# Side chain by side chain: a minibinder against CutA

The target, the bacterial divalent-cation tolerance protein CutA: MESLPEFLMCLVTCESPDQGEKIARGLLEKRLAACVNILPGARSLYWWEGKIDESAECVLVIKTQEANLGALIAEVKRLHSYSVPEVIAFRIEGGNPDYLRWLADETSAQ

The starting design, a 63-residue minibinder: PNIPSSPEELARHYVKQDMRRRGASTELLNGLSDAAFDAKQAGYSDEEILRALIAFYERWLNQ

Co-folded model of the target and the binder:
Amino acid sequence: MESLPEFLMCLVTCESPDQGEKIARGLLEKRLAACVNILPGARSLYWWEGKIDESAECVLVIKTQEANLGALIAEVKRLHSYSVPEVIAFRIEGGNPDYLRWLADETSAQ
Amino acid sequence: PNIPSSPEELARHYVKQDMRRRGASTELLNGLSDAAFDAKQAGYSDEEILRALIAFYERWLNQ
């Protein structure tokens, strides 16, 4: 039985749901992600120039495999309105094996 | 948060924060950001986008 790849959940922030959709479609079309959830309405608080600043943001929850991470980051940087976009990844330690097999299939060479 | 690192990105960040402080809606601020996003995808330079941003901002302040 062939082993499954390592899977990642990535978080990306963007300025609006419309930008989120464009980024999500770009990743999906290149098979760099199998699924992207677009979560509008994030209220982001962060340190900026010594003060706490605030922005309204959209969060993308991206499911992919580890082998795609470098290309995924590069594509987000290419599409994003900011040159230093927030892109972070977490290893998926487990899940429904049928779902994870589907995830592997959709993000592998066709 | 995303890190503004170019003159256009820094200017857009400060303009959006000023507009927000002055009561601009989330919908308007998203529209401004989406226009910059679309312009970058269409191949406009950061300088061209910044010029358009400043022109819009000046008109908005005068209403």
């Amino acid at each position: 039985m062939e082993s499954l790849p390592e899977f990642l959940m990535c978080l990306v922030t963007c300025e609006s749901p419309d930008q989120g959709e464009k980024i999500a479609r770009g990743l999906l079309e290149k098979r760099l992600a199998a699924c992207v959830n677009i979560l509008p309405g994030a209220r982001s608080l962060y340190w900026w120039e010594g003060k706490i600043d605030e922005s309204a943001e959209c969060v993308l929850v991206i499911k992919t495999q580890e082998a795609n991470l470098g290309a995924l980051i590069a594509e987000v940087k290419r599409l994003h309105s900011y040159s230093v976009p927030e892109v972070i990844a977490f290893r998926i330690e487990g899940g429904n094996p049928d779902y994870l097999r589907w995830l592997a299939d959709e993000t592998s060479a066709q | 948060p995303n890190i503004p690192s170019s003159p256009e990105e820094l200017a857009r960040h400060y303009v959006k924060q000023d507009m927000r402080r002055r009561g601009a809606s989330t919908e308007l601020l998203n529209g401004l950001s989406d226009a910059a996003f679309d312009a970058k995808q269409a191949g406009y330079s950061d300088e061209e986008i910044l010029r358009a941003l400043i022109a819009f901002y000046e008109r908005w302040l005068n209403q």

The site on CutA combined an aromatic patch (Tyr46, Trp48), a loop running from His80 to Glu86, acidic residues such as Glu15, Glu49 and Asp53, and a helical face carrying Gln19, Lys22 and Ile23. The binder met it with an N-terminal loop and two helices.

All structures were computed, as was every verdict on whether binding rose, fell or held steady; nothing was measured. Each trial mutated the best design up to that point, called the reference, and was compared with it.

## Trial 1: Glu9→Asp and Asp38→Tyr

Combining Glu9→Asp in helix 1 with Asp38→Tyr in helix 2 weakened predicted binding, and both were dropped. The binder's Glu9 had rested against the target's Tyr82 and hydrogen-bonded to Ser83, while Asp38 had formed a salt bridge with the target's Lys22. The mutant could not be placed reliably. Aspartate's shorter reach or tyrosine's lack of charge could each have been responsible.

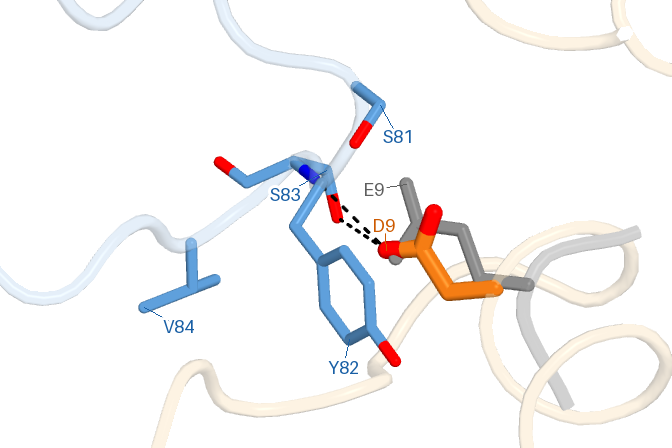
Glu9→Asp near the target's Tyr82 and Ser83, with the old side chain in gray, the new one in orange and target residues in blue. Here and below, any dashes link polar atoms that lie close in one sampled model; the text counts only contacts that most of the models share.

## Trial 2: Leu10→Pro

With Leu10→Pro in helix 1, the design ranked far worse and was discarded. Leucine had leaned on the target's Trp48, and the mutant gave no dependable model of the complex. Proline lacks the backbone NH that a helix uses for hydrogen bonding, so a distorted helix is a plausible cause.

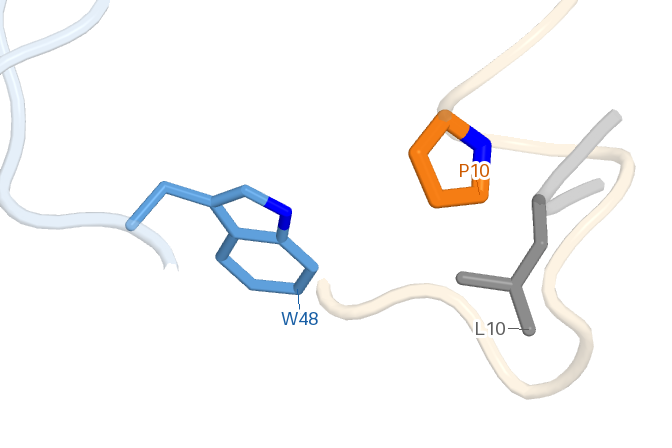
Leu10→Pro beside the target's Trp48.

## Trial 3: His13→Tyr

His13→Tyr in helix 1 left the ranking about the same, so the reference stayed. Histidine had touched the target's Trp48; tyrosine also lay against Tyr46 and hydrogen-bonded to Tyr46 and Asp53. Neighboring binder residues picked up contacts too, but the binder's Asn2 and Asp34 lost some, which may have offset the gains.

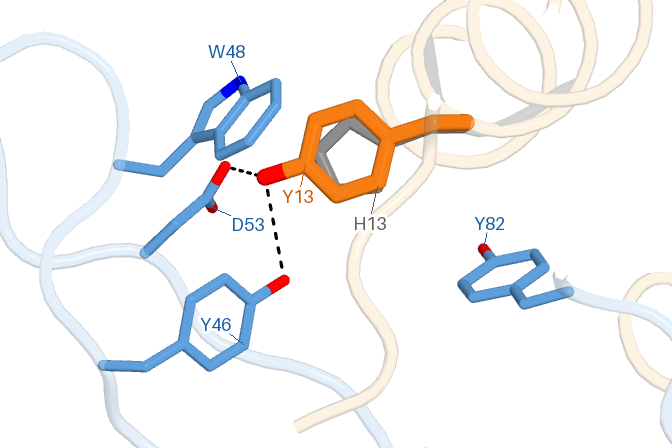
His13→Tyr among the target's Tyr46, Trp48 and Asp53.

## Trial 4: Glu9→Ala and Tyr14→Phe

The helix 1 pair Glu9→Ala and Tyr14→Phe was expected to reduce affinity and was not kept. Alanine removed the carboxylate that had bonded to the target's Ser83, and phenylalanine lacked the hydroxyl available for bonding to the target's Glu49. Either loss might have mattered, but no trustworthy structure emerged to tell them apart.

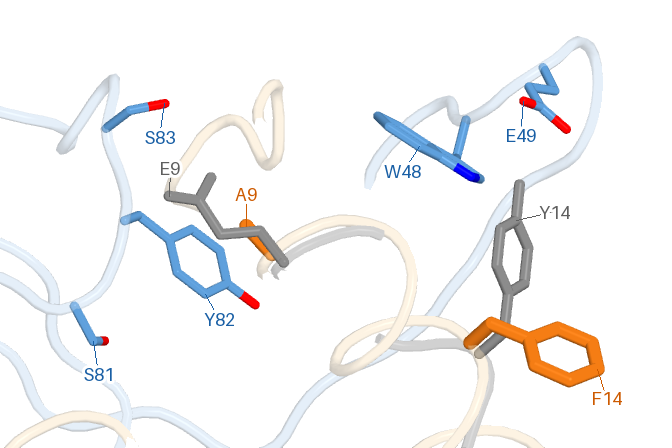
Glu9→Ala and Tyr14→Phe near the target's Trp48, Glu49, Tyr82 and Ser83.

## Trial 5: Arg20→Glu and Asp34→Thr

Arg20→Glu in helix 1, together with Asp34→Thr in helix 2, ranked lower and was set aside. Arginine had formed a salt bridge with the target's Glu54, which glutamate would tend to repel. The binder's Asp34 had hydrogen-bonded to the target's Ser16 and Gln19, though it sat near the like charge of Asp18. The mutant's placement was uncertain, and neither mutation could be singled out.

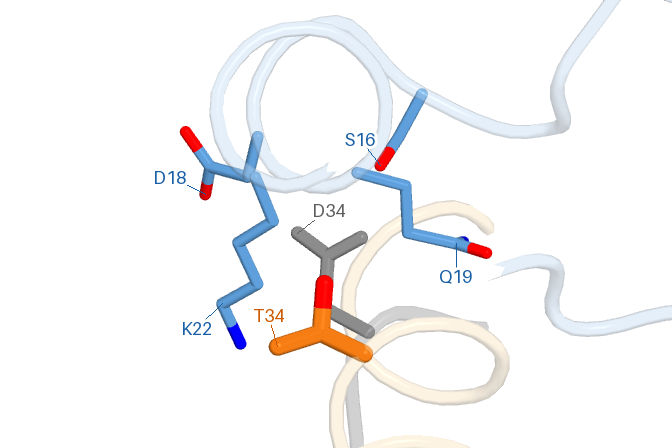
Asp34→Thr near the target's Ser16, Asp18 and Gln19.

## Trial 6: Arg12→Lys

Predicted binding was essentially unchanged by Arg12→Lys in helix 1, and arginine was retained. Lysine preserved the salt bridge to the target's Glu15 and settled against Glu15 and Tyr82, while the binder's Phe37 and Gln41 gave up contacts elsewhere. Another long, positive side chain could apparently do this job.

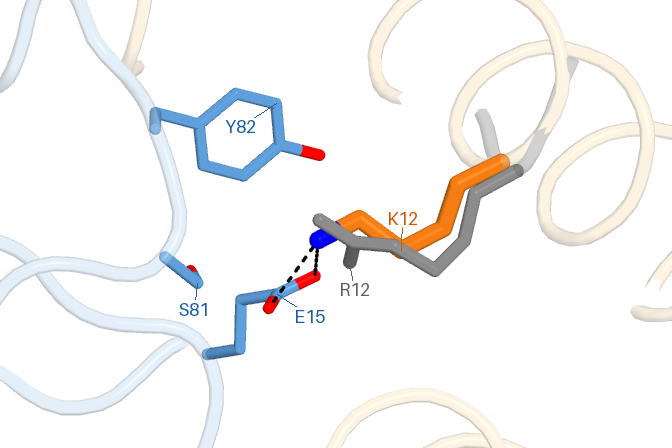
Arg12→Lys with the target's Glu15, Ser81 and Tyr82.

## Trial 7: Arg12→Ala

Arg12→Ala made the modelled interaction weaker and was rejected. No reliable complex was obtained, but a methyl group cannot form a salt bridge with the target's Glu15. Alongside the lysine result, this suggested that the position needed charge, reach or both.

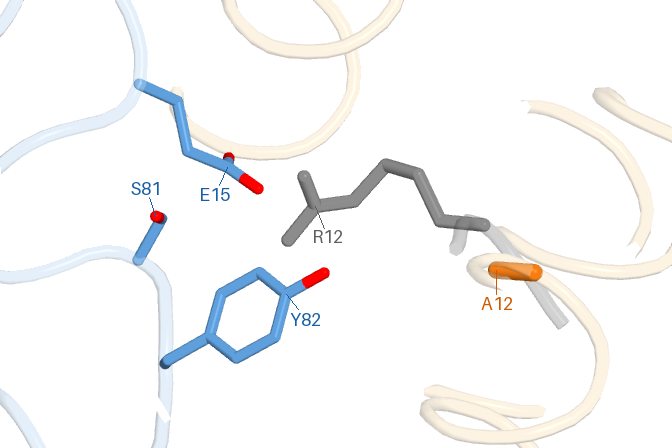
Arg12→Ala with the target's Glu15, Ser81 and Tyr82.

## Trial 8: Lys16→Arg and Ser33→Arg

The design carrying Lys16→Arg in helix 1 and Ser33→Arg in helix 2 ranked worse, leaving the reference in place. Both original residues had engaged the target's Glu15, lysine through a salt bridge and serine through a hydrogen bond and close packing. Arginine may have been too bulky for serine's spot, although the unresolved pose and the paired mutation left this a guess.

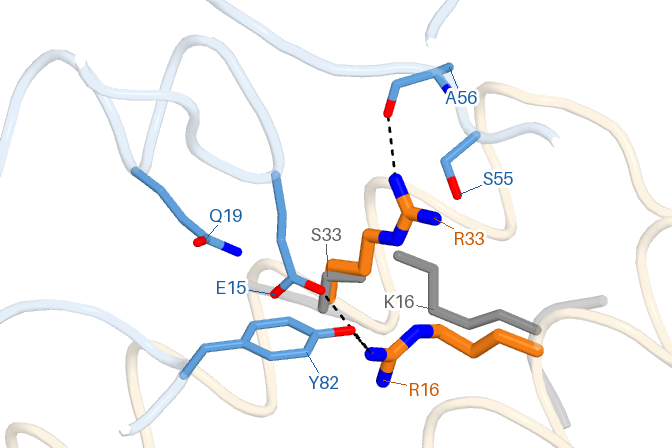
Ser33→Arg and Lys16→Arg around the target's Glu15 and Gln19.

## Trial 9: Pro1→Phe

Pro1→Phe, at the tip of the N-terminal loop, strengthened predicted binding and gave a new reference. Proline had rested on the target's Tyr46 alone. Phenylalanine lay against both Tyr46 and Trp48, and its backbone hydrogen-bonded to the target's Glu57 and Glu86. The gain probably came from fuller coverage of the aromatic patch, from an N-terminus better able to meet those acidic residues, or from both.

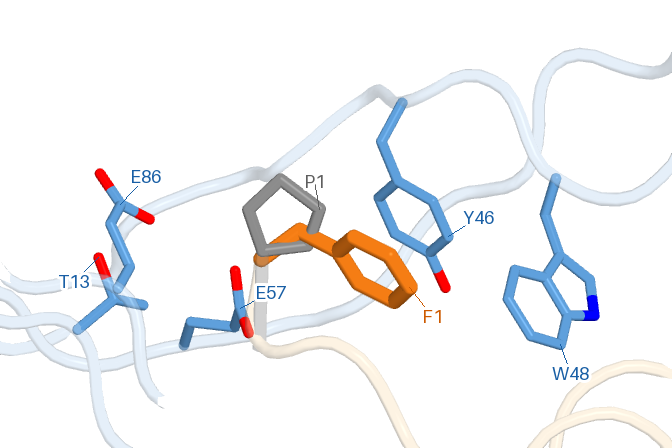
Pro1→Phe with the target's Tyr46, Trp48, Glu57 and Glu86.

## Trial 10: Thr26→Ser and Ala36→Ile

The helix 2 mutations Thr26→Ser and Ala36→Ile ranked better, and both were carried forward. Threonine had only grazed the target's Ala56, and neither new residue touched CutA consistently. Elsewhere, the binder's Arg12 gained a hydrogen bond to the target's Ser81, and Arg20 gained one to the backbone of the target's Glu54. The helices may have settled differently, but contacts at the mutated positions did not explain the result.

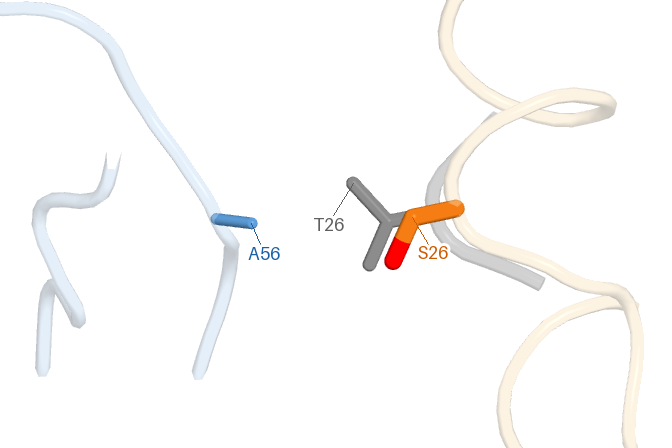
Thr26→Ser near the target's Ala56.

## Trial 11: Asn2→Leu and Phe37→Ala

Predicted binding became much weaker with Asn2→Leu in the loop and Phe37→Ala in helix 2, and neither was kept. Asparagine had hydrogen-bonded to the target's His80 and to the backbone of Thr13 and Glu86. Leucine packed in the same area without those bonds, and the binder's neighboring Ile3 lost its backbone pairing with the target's Val84.

The binder's Phe37 had covered the target's Gln19, Lys22, Ile23 and Ser81, whereas alanine hardly reached the surface. Two separate parts of the interface had suffered, so the drop could not be assigned to one.

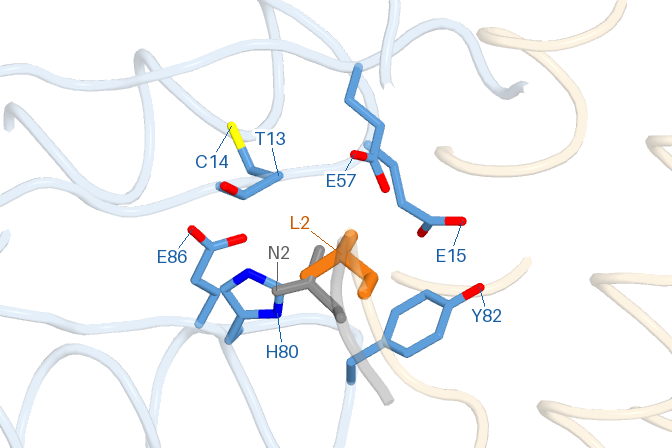
Asn2→Leu among the target's Thr13, His80, Tyr82 and Glu86.

## Trial 12: Phe37→Asp

On its own, Phe37→Asp ranked lower and was dropped. Aspartate formed a salt bridge with the target's Lys22 and still touched Gln19 and Ser81, but no longer reached Ile23. The binder's Asp34, Lys40 and Gln41 also lost contacts. The new charge pair apparently could not replace a broad, nonpolar ring on this helical face.

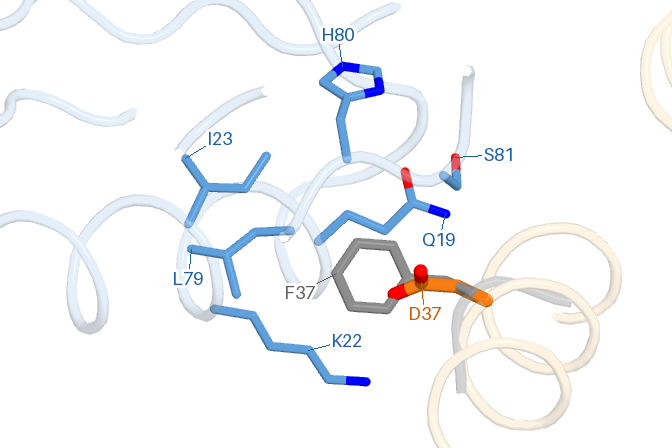
Phe37→Asp with the target's Gln19, Lys22, Ile23 and Ser81.

## Trial 13: His13→Asn and Arg21→Lys

The modelled interaction got much weaker with His13→Asn and Arg21→Lys, both in helix 1, so the reference stood. Histidine had by now been lying against the target's Tyr46 and Trp48 and hydrogen-bonding to Trp48. Asparagine made only glancing contact, and the binder's Tyr14 and Gln17 lost interactions as well. Since Arg21 had merely brushed the target's Asp53, the missing ring was the likelier cause, though it was not tested alone.

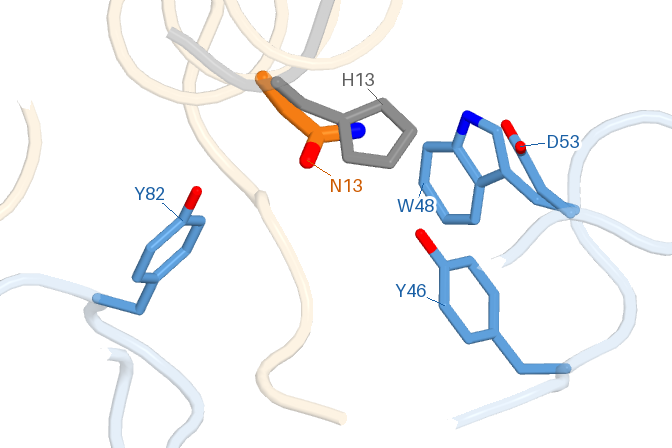
His13→Asn near the target's Tyr46, Trp48 and Tyr82.

## Trial 14: Arg12→Asn

Arg12→Asn was expected to reduce affinity sharply and was discarded. In this reference, arginine paired with the target's Glu15, hydrogen-bonded to Ser81 and lay along Ser81 and Tyr82. The mutant had no convincing bound pose. Taken with lysine and alanine, it suggested that a short, neutral side chain fell short here even when it could form hydrogen bonds.

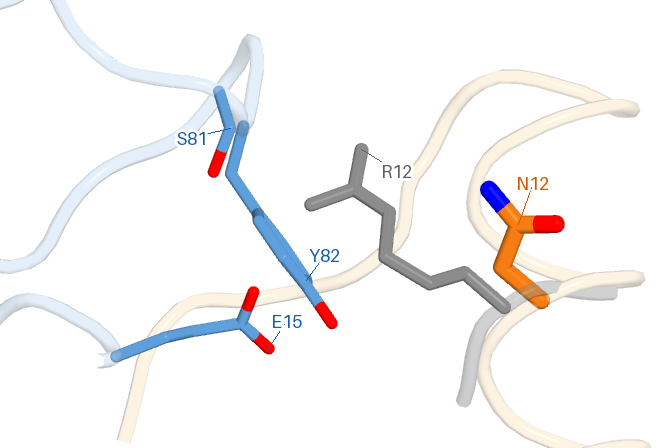
Arg12→Asn with the target's Glu15, Ser81 and Tyr82.

## Trial 15: Leu10→Lys and His13→Tyr

Leu10→Lys with His13→Tyr ranked higher, and this helix 1 pair entered the reference. Tyrosine again packed against the target's Tyr46 and Trp48 and hydrogen-bonded to Tyr46 and Asp53. Lysine gave up leucine's contact with Trp48 and found no lasting partner, while the binder's Tyr14 lost some packing.

His13→Tyr alone had been neutral on an earlier reference, so the gain could have reflected lysine, the intervening mutations or the combination. Leucine's contact was evidently dispensable, supporting the idea that proline had disturbed the backbone.

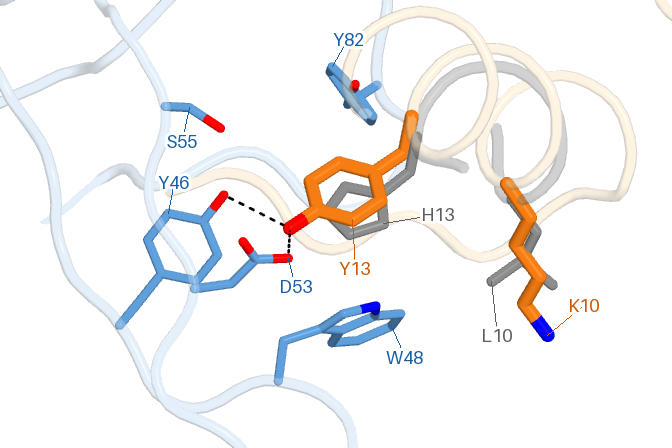
His13→Tyr and Leu10→Lys near the target's Tyr46, Trp48 and Asp53.

## Trial 16: Tyr14→Arg and Ser33→Gly

Pairing Tyr14→Arg in helix 1 with Ser33→Gly in helix 2 ranked far lower, and the pair was rejected. Tyrosine had hydrogen-bonded to the target's Trp48 and Glu49, and serine had sat against the target's Glu15. Arginine might seem a natural partner for Glu49, yet the mutant could not be positioned with any certainty.

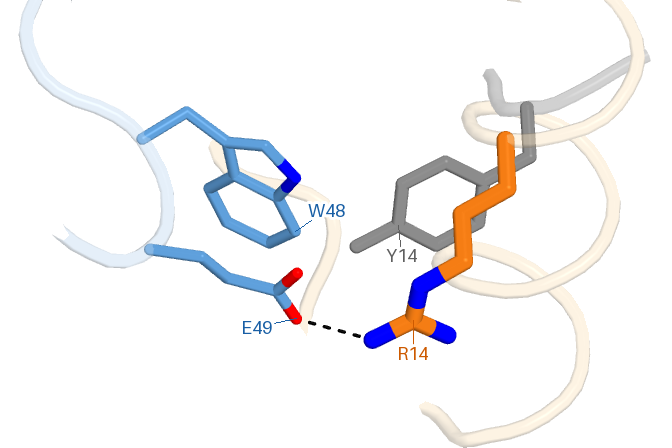
Tyr14→Arg beside the target's Trp48 and Glu49.

## Trial 17: Ser33→Gly

Ser33→Gly alone left predicted binding about level and was not adopted. Glycine lost the packing against the target's Glu15 but kept the backbone hydrogen bond to Gln19. The serine side chain therefore seemed to add little, which pointed to Tyr14→Arg, alone or in combination, as the source of the previous drop.

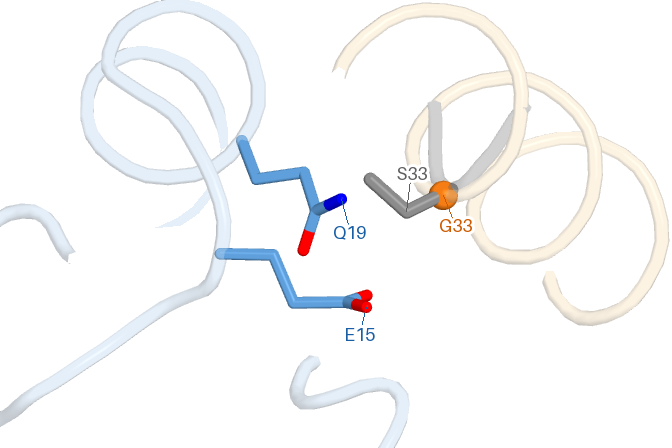
Ser33→Gly beside the target's Glu15 and Gln19.

## Trial 18: Tyr13→Leu and Asp34→Ser

With Tyr13→Leu in helix 1 and Asp34→Ser in helix 2, the design ranked far worse, and the reference was kept. Leucine still touched the target's Trp48 but lost the packing on Tyr46 and the hydrogen bonds to Tyr46 and Asp53. Serine removed the like charge near the target's Asp18, but also the hydrogen bonds to Ser16 and Gln19. Either set of losses could have outweighed that relief.

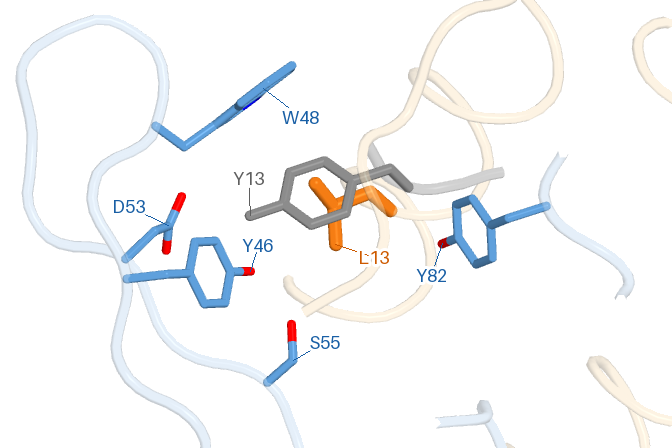
Tyr13→Leu near the target's Tyr46, Trp48 and Asp53.

## What CutA wants from a binder

The best design came from trial 15 and carried Pro1→Phe, Leu10→Lys, His13→Tyr, Thr26→Ser and Ala36→Ile. It ranked far better than the start, with a confidently predicted interface.

Its sequence: FNIPSSPEEKARYYVKQDMRRRGASSELLNGLSDAIFDAKQAGYSDEEILRALIAFYERWLNQ

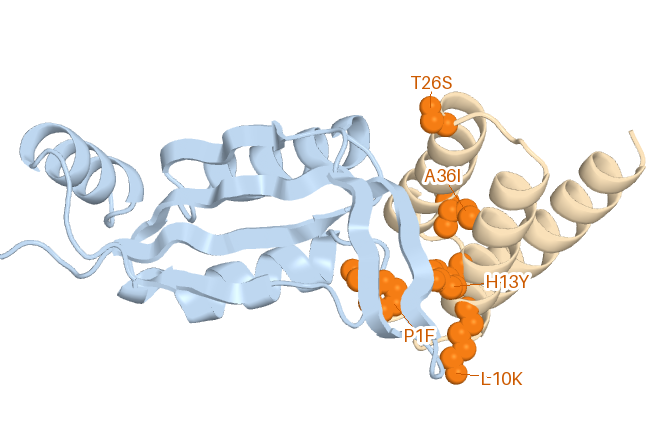
The final complex, with the target in pale blue, the binder in pale orange and the side chains that differ from the start as orange spheres.

The predictions favor aromatic rings against the target's Tyr46 and Trp48: phenylalanine at binder position 1, and tyrosine or histidine at 13. They also favor a long, positive side chain at 12 for the target's Glu15, and phenylalanine at 37 across the target's Gln19, Lys22 and Ile23.

The binder's Asn2, Glu9, Tyr14 and Asp34 supply hydrogen bonds that appear worth keeping, although each was changed only alongside another residue. In the models, the binder's Ile3 also holds the loop in place by pairing with the backbone of the target's Val84. Position 33 accepts serine or glycine, and position 10 need not touch the target.

The predictions argue against proline at position 10, short neutral residues at 12, and exchanging the ring at 37 for an acidic side chain. Less directly, they also discourage giving up the rings at 13 and 14.